Nanobody mutations against an MBL fold metallo-hydrolase

The target is an MBL fold metallo-hydrolase from Caldicellulosiruptor.

Target sequence: MSYEIIFCPLYSGSSGNVILISYKDTTILVDAGVSFRKLTCALNKIGFNKKIDAILLSHDHSDHVKCAGVYFRKLNVPIITNYKTWEAIKNSIGKVDERNVHLIETGTSFSIGNIGIDTFSIPHDAKDPMGFCFYLGRKKISISTDLGHVNENVAQKIDFSDIILLEANHDVEMLLTGPYPYYLKQRIKSDIGHLSNEQAAQMILKLNLEKTKRIYLGHLSEENNHPDVALMTVKSILKEKGVFESFDFSLDVAQRYQPSLCSVL

Starting nanobody, numbered sequentially rather than by an antibody scheme: QVQLVESGGGMVQPGGSLRLSCAASGFTVILYNMSWVRRAPGKGPEWVSTIEAFTGNTNYADSVKGRFTISRDNAKNTLYLQMNSLKPEDTALYYCAAQLGSGEYAHWGQGTQVTVSS

Co-folded model of the target and the binder:
Amino acid sequence: MSYEIIFCPLYSGSSGNVILISYKDTTILVDAGVSFRKLTCALNKIGFNKKIDAILLSHDHSDHVKCAGVYFRKLNVPIITNYKTWEAIKNSIGKVDERNVHLIETGTSFSIGNIGIDTFSIPHDAKDPMGFCFYLGRKKISISTDLGHVNENVAQKIDFSDIILLEANHDVEMLLTGPYPYYLKQRIKSDIGHLSNEQAAQMILKLNLEKTKRIYLGHLSEENNHPDVALMTVKSILKEKGVFESFDFSLDVAQRYQPSLCSVL
Amino acid sequence: QVQLVESGGGMVQPGGSLRLSCAASGFTVILYNMSWVRRAPGKGPEWVSTIEAFTGNTNYADSVKGRFTISRDNAKNTLYLQMNSLKPEDTALYYCAAQLGSGEYAHWGQGTQVTVSS
């Protein structure tokens, strides 16, 4: 019997991130960067009414964790994250019962109900940022947002995925001509900052996409990117390299202020 | 170093009860789907029961459903199997096992013998 898999980036970007993953009777939220009211609104909008079983935190930046305490208290579910992320946030998210906070070392493999999880390090300016590969029956979903540069080890981890969520933070020209101070522009461009649209395409070029159904470009900068620019840039580079002659997948942008197109497998 | 140590086996008459324990060290049991698997004399391994990571959902082989109860104590990092209404067919070496996220069994204990005879 085949069970429905649901993957939905509910909110994506510097204004807050949260991702829904559901398989059989297991449901995980990845990150907690938007208010509980916004989370509930997004779940209602997509018609999702199953119980949430756990919250998984990728790293300590505010747009990923600022509402983790509220989620914990309102949902009454465990938080799972790594040691350095927890140490960075535990005093800023309000009261939580630490007996239901579960700490792992990045690189650990574990399970939440019906979903298997591999964690891996990503190059990003945070205490201990991690990406995820989710195993749901024979399907694989990979999340590598907030990636600072094209990285072979990350590419090897997310390879052969059915669904990929990958960062495409900025258009290089928009960043360079935009309103940010010079020091922030340099931080975003650095090897521990964020991927450009062009670098996102370079990451995709390293992958075997044989079974891939959808790639989401996520964490787009409001100031230094646009969904149409990100899509055009990535599609153009992939078309030039013949990717669409070899592989058949959808390329979409994870939305900042509302749920993205849900993937159902 | 990861270690799983089963205990609580022994001899019991049909209709009797036993409680098996599996103490884990080197890893945290709630992070894994934890299973009991048994091997009867001259037979291959038979899955008995699983308790799912975090959710706590339990599943049982048809041959033991209603008689056996799997549970865990996260504070003691220990897995249990309560076996009631034991039958001679339950005679086996009982193993505790941890499943990786891929579903593969990564860690096994040495087993504890359960013998049900008149």

All structures and binding effects described here are predicted by computation, not measured.

1. With the starting nanobody as the template, the best design so far, what does N33E do in CDR1? Predicted binding is far weaker. Asn33 hydrogen-bonds to the backbone of target Gly113, whereas the mutant cannot be placed reliably. Glutamate lacks the amide's hydrogen-bond donor and adds a charge, either of which may be the cause.

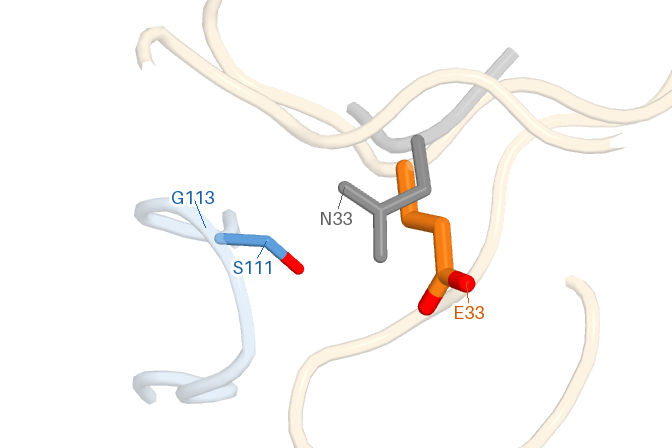
N33E beside target Ser111 and Gly113, with the old side chain gray, the new one orange and target residues blue. Here and below, any dashes link polar atoms that lie close in one sampled model; the discussion ignores those that don't recur across predictions.

2. How does A53Y fare in CDR2? It scores far below the template. Ala53 rests against target Ser111 and shares a backbone hydrogen bond with target Gly113. No dependable binding position emerges with tyrosine, whose ring is probably too large where the two backbones come together.

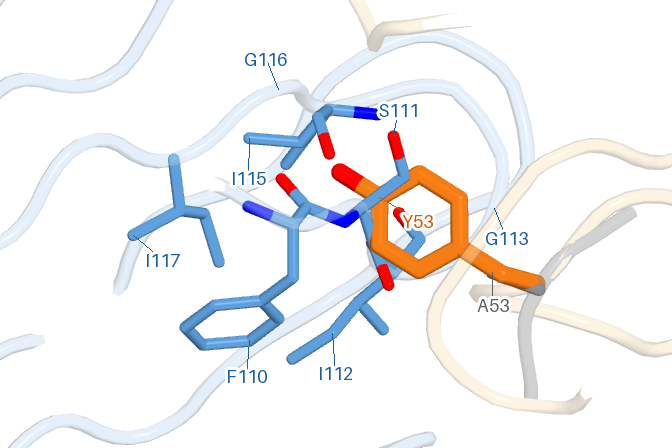
A53Y, overlaid on the template's pose, near target Ser111, Ile112 and Gly113.

3. What follows from adding a hydroxyl in CDR2 with F54Y? The result is a large predicted loss. Phe54 sits against target Pro78, Ile80, His102 and Ile112, a mostly nonpolar patch. The mutant's placement is uncertain, but burying a hydroxyl there without a partner could be costly.

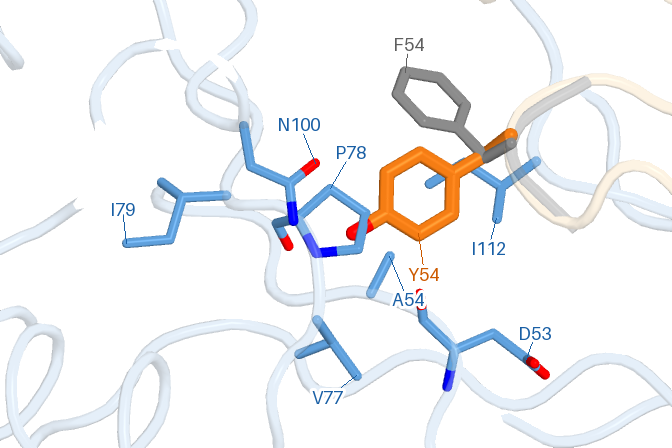
F54Y, overlaid on the template's pose, near target Pro78, Ile79 and Ile112.

4. Does T55H, also in CDR2, help or hurt? It is predicted to be very harmful. Thr55 touches target Asp53 and Gly113, and the histidine variant has no well-defined fit. The ring may need more room than this spot offers.

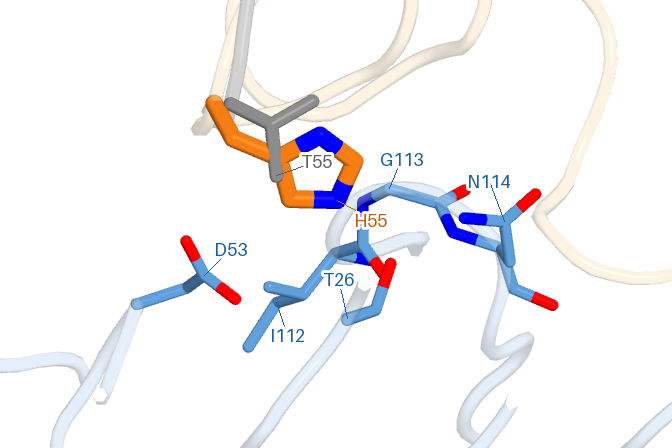
T55H, overlaid on the template's pose, near target Asp53 and Gly113.

5. What about T55L at the same position? It is computed to be strongly unfavorable, again with no reliable placement. Leucine and histidine differ in chemistry but are both larger than threonine, which suggests that space beside target Asp53 and Gly113 is limited.

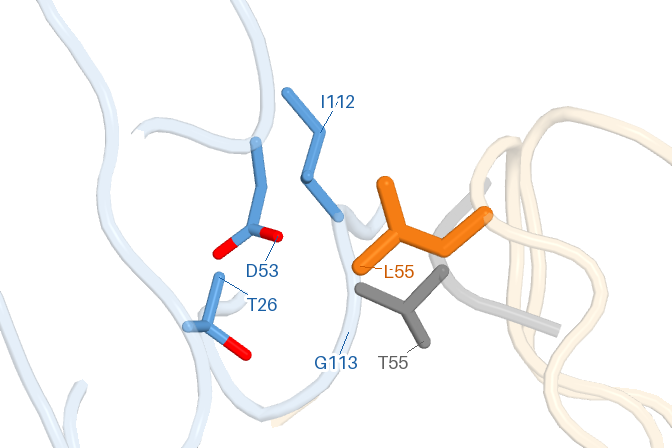
T55L near target Thr26, Asp53 and Gly113.

6. How does the CDR1 mutation L31N compare with the template? It scores below it. Leu31 lies against target Ile104 and Phe110 while its backbone pairs with that of target Ser111. The mutant's contacts are unresolved, though short, polar asparagine may cover the two hydrophobic residues poorly.

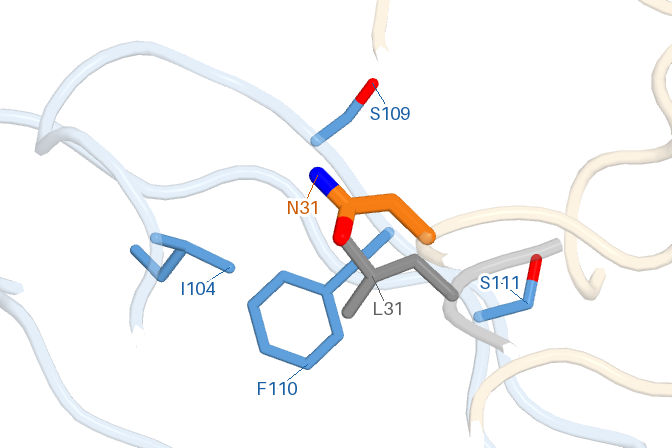
L31N near target Ile104, Phe110 and Ser111.

7. What happens when A53I puts a branched side chain into CDR2? Predicted binding is much weaker. Alanine's close fit at target Ser111 and Gly113 gives way to an uncertain arrangement. Together with round 2, this suggests that the position has little room for bulk, aromatic or aliphatic.

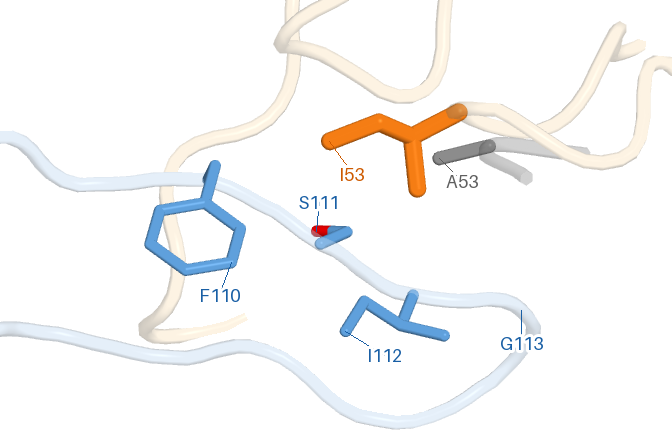
A53I near target Ser111, Ile112 and Gly113.

8. What is the effect of Y32R in CDR1? It brings a large predicted loss. Tyr32 hydrogen-bonds to the backbone of target Ser109, and the arginine variant finds no convincing position. Arginine can donate hydrogen bonds too, but its flexible, charged chain may be a poor substitute for a rigid ring.

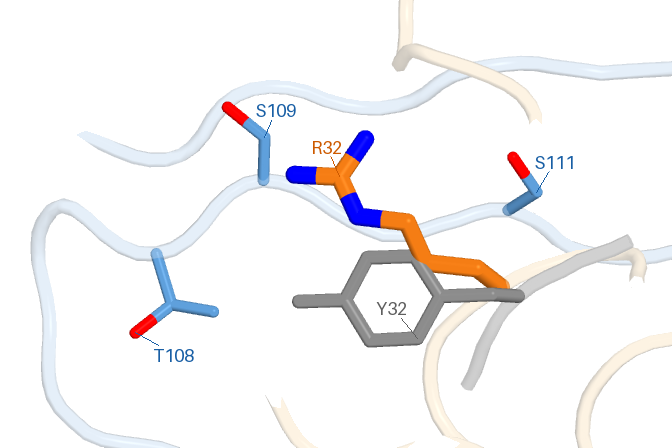
Y32R near target Thr108, Ser109 and Ser111.

9. And Y32T, which keeps a hydroxyl? This mutation is predicted to be very harmful as well. No trustworthy complex results, and threonine is probably too short to reproduce the bond to target Ser109. Both replacements remove the ring, so its shape may also matter.

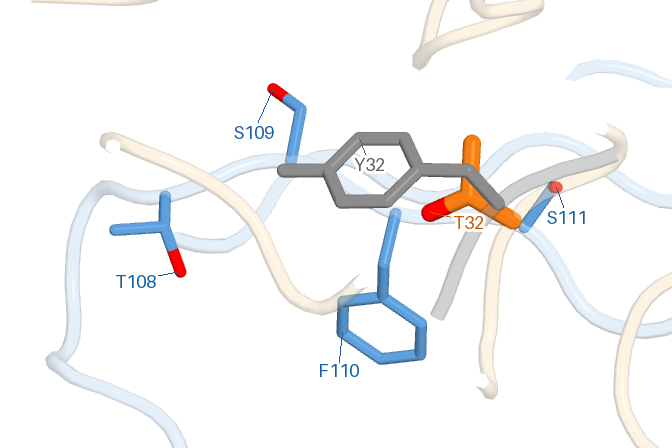
Y32T near target Ser109, Phe110 and Ser111.

10. What comes of trimming one carbon from CDR1 with I30V? The variant scores far below the template. Ile30 leans on target His102, and with valine the nanobody's position becomes uncertain. Shorter reach may contribute, but this contact hardly explains so large an effect.

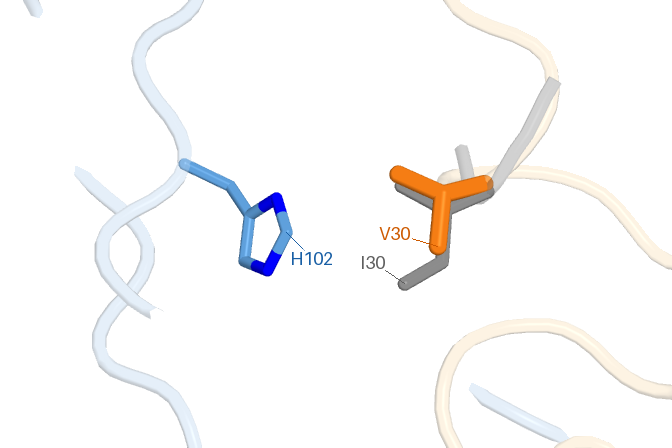
I30V near target His102.

11. How does S102D, in CDR3, turn out? Predicted binding is far stronger, and this variant becomes the template. Ser102 has no lasting contact with the target. Asp102 forms a salt bridge with target Lys24, hydrogen-bonds to target Tyr23, lies against both that tyrosine and target Asn114, and pairs its backbone with the latter's.

The nanobody also shifts. Its Phe54 now meets target Phe110, its Leu100 meets target Ser109, and its Gln99 gains a backbone hydrogen bond to target Ser111. In exchange, binder Ile30 leaves target His102, binder Leu31 leaves target Ile104, and binder Tyr32 loses its bond to target Ser109. The carboxylate plausibly anchors CDR3, although the rearrangement may supply part of the gain.

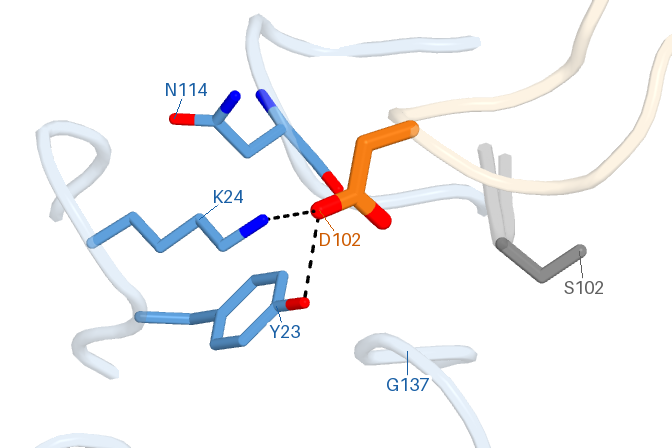
S102D, with the old binder overlaid on the new pose, near target Tyr23, Lys24 and Asn114.

12. On this template, what does L31Q do in CDR1? It gives a predicted gain and is carried forward with Asp102. Gln31 keeps leucine's contact with target Phe110 and the backbone pairing with target Ser111. It also reaches target Ile104 and hydrogen-bonds to target Thr108 and the backbone of target Ser109. Glutamine seems long enough to pack while delivering its amide to polar partners. The shorter asparagine of round 6 may not be, though it is tested on a different template.

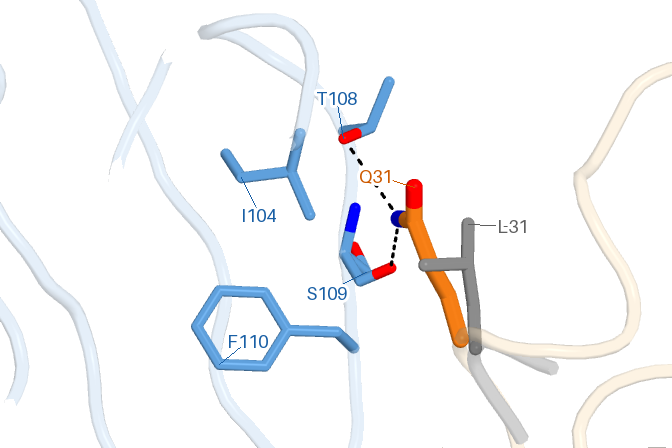
L31Q near target Ile104, Thr108, Ser109 and Phe110.

13. Where does Q31K rank against the updated template? It scores far below. Lys31 retains the contacts with target Ile104, Phe110, Thr108 and Ser111, but loses the hydrogen bond to the backbone of target Ser109. That loss, along with a positive charge beside hydrophobic residues, may account for the drop.

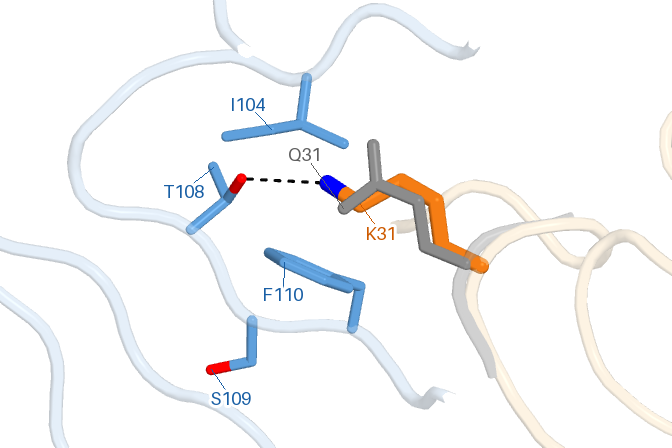
Q31K near target Ile104, Thr108, Ser109 and Phe110.

14. What if G101N adds a side chain in CDR3? The mutation is computed to be strongly unfavorable. Gly101 makes a backbone hydrogen bond to target Ser111. Asn101 instead touches target Ile115 and Tyr135 and bonds to the backbones of target Tyr135 and Gly137, while binder Leu100 and Asp102 gain contacts too. These additions do not explain the result. The loop may need a backbone shape that glycine adopts more easily.

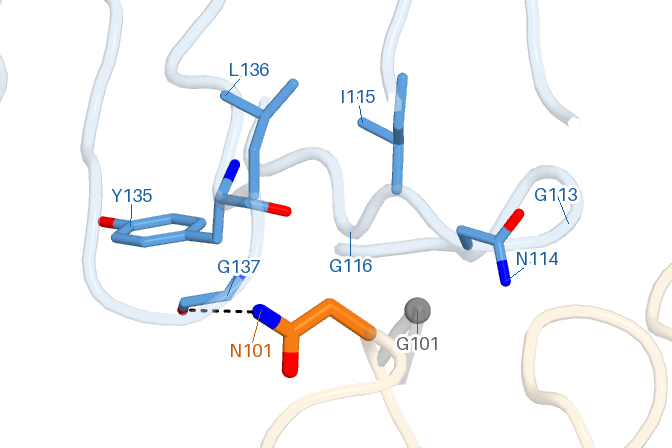
G101N near target Ile115, Tyr135 and Gly137.

15. How does removing the neighboring CDR3 side chain with L100G affect the design? Predicted binding is much weaker. Leu100 packs against target Ser109 and Phe110, whereas glycine only grazes target Ser111 and Gly116. Binder Phe54 picks up a contact with target Ile80, apparently too little to offset the lost packing.

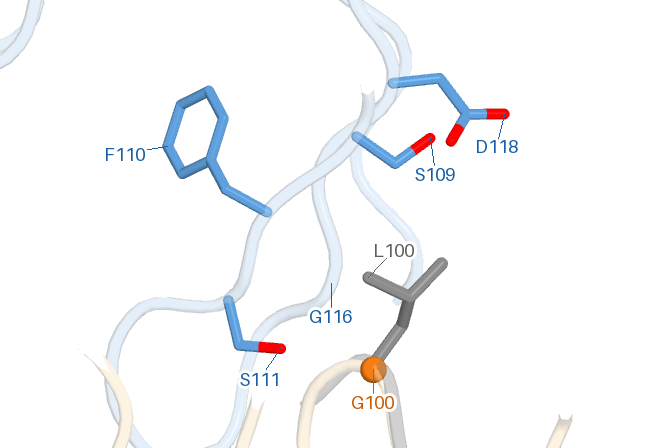
L100G near target Ser109, Phe110, Ser111 and Gly116.

16. Does L100S behave the same way or differently? It too is a large predicted loss. Serine makes only glancing contact with target Phe110, Ser111, Gly116 and Ile117. Binder Phe54 again reaches target Ile80, but binder Asp102 loses its hydrogen bond to target Tyr23. Both rounds point to a need for hydrophobic bulk at position 100.

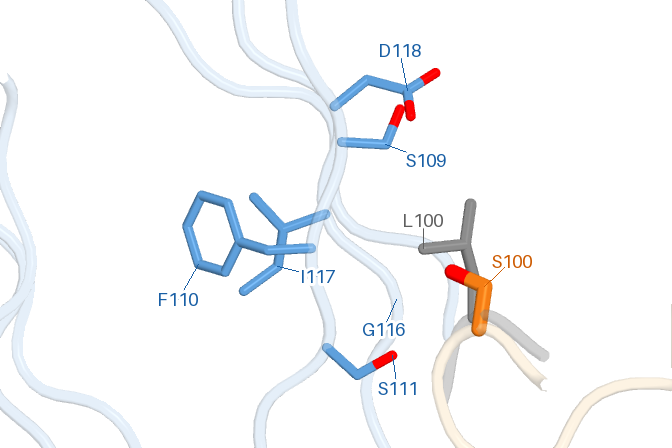
L100S near target Ser109, Phe110, Gly116 and Ile117.

17. What does an aromatic ring bring to CDR1 in N33Y? It is predicted to be very harmful. Tyr33 still bonds to the backbone of target Gly113 and adds packing against target Ser111, while binder Leu100 gains a contact with target Gly116. The contacts leave the loss unexplained. Taken with round 1, the result suggests that a compact, neutral amide suits this position.

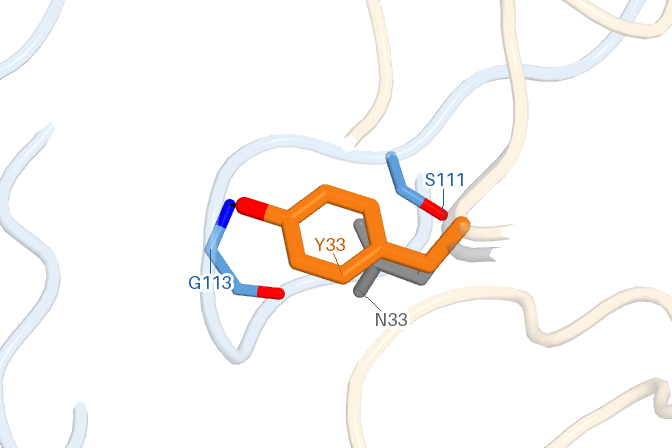
N33Y near target Ser111 and Gly113.

The best design is L31Q/S102D, from round 12. It scores far above the starting nanobody, and its interface is predicted with confidence.

Final sequence: QVQLVESGGGMVQPGGSLRLSCAASGFTVIQYNMSWVRRAPGKGPEWVSTIEAFTGNTNYADSVKGRFTISRDNAKNTLYLQMNSLKPEDTALYYCAAQLGDGEYAHWGQGTQVTVSS

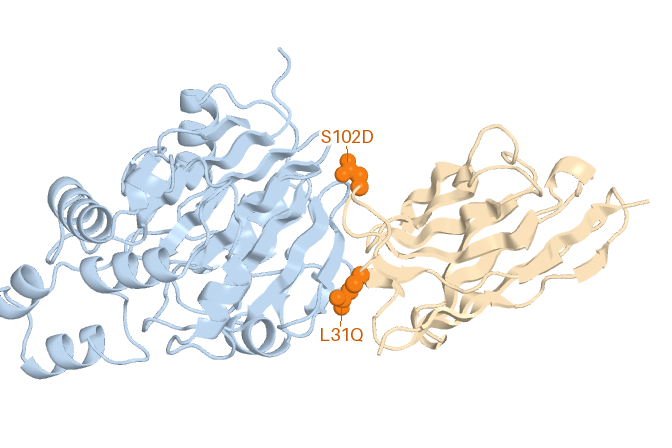
The final complex, with the target pale blue, the binder pale orange and the side chains changed by L31Q/S102D as orange spheres.

The predictions favor a binder that gathers its loops around the target strand from Ser109 to Ser111 and also holds the nearby Tyr23, Lys24 and Asn114. In CDR3, they favor aspartate at 102 for the salt bridge and hydrogen bonds, hydrophobic leucine at 100 for packing, and glycine at 101, which joins binder Gln99 in backbone hydrogen bonding to target Ser111. In CDR1, they favor a long, neutral amide at 31, tyrosine at 32 against target Ser109, and asparagine at 33 facing target Gly113. In CDR2, they favor a small residue at 53 and phenylalanine at 54, against target His102 and Phe110.

The changes to avoid, on these predictions, are lysine at binder position 31, a small residue at 100, asparagine at 101 and tyrosine at 33. Tested only on the starting design, extra bulk at 53 or 55, a hydroxyl at 54, valine at 30, asparagine at 31, loss of the ring at 32 and glutamate at 33 are also disfavored. Extra contacts alone do not ensure stronger predicted binding.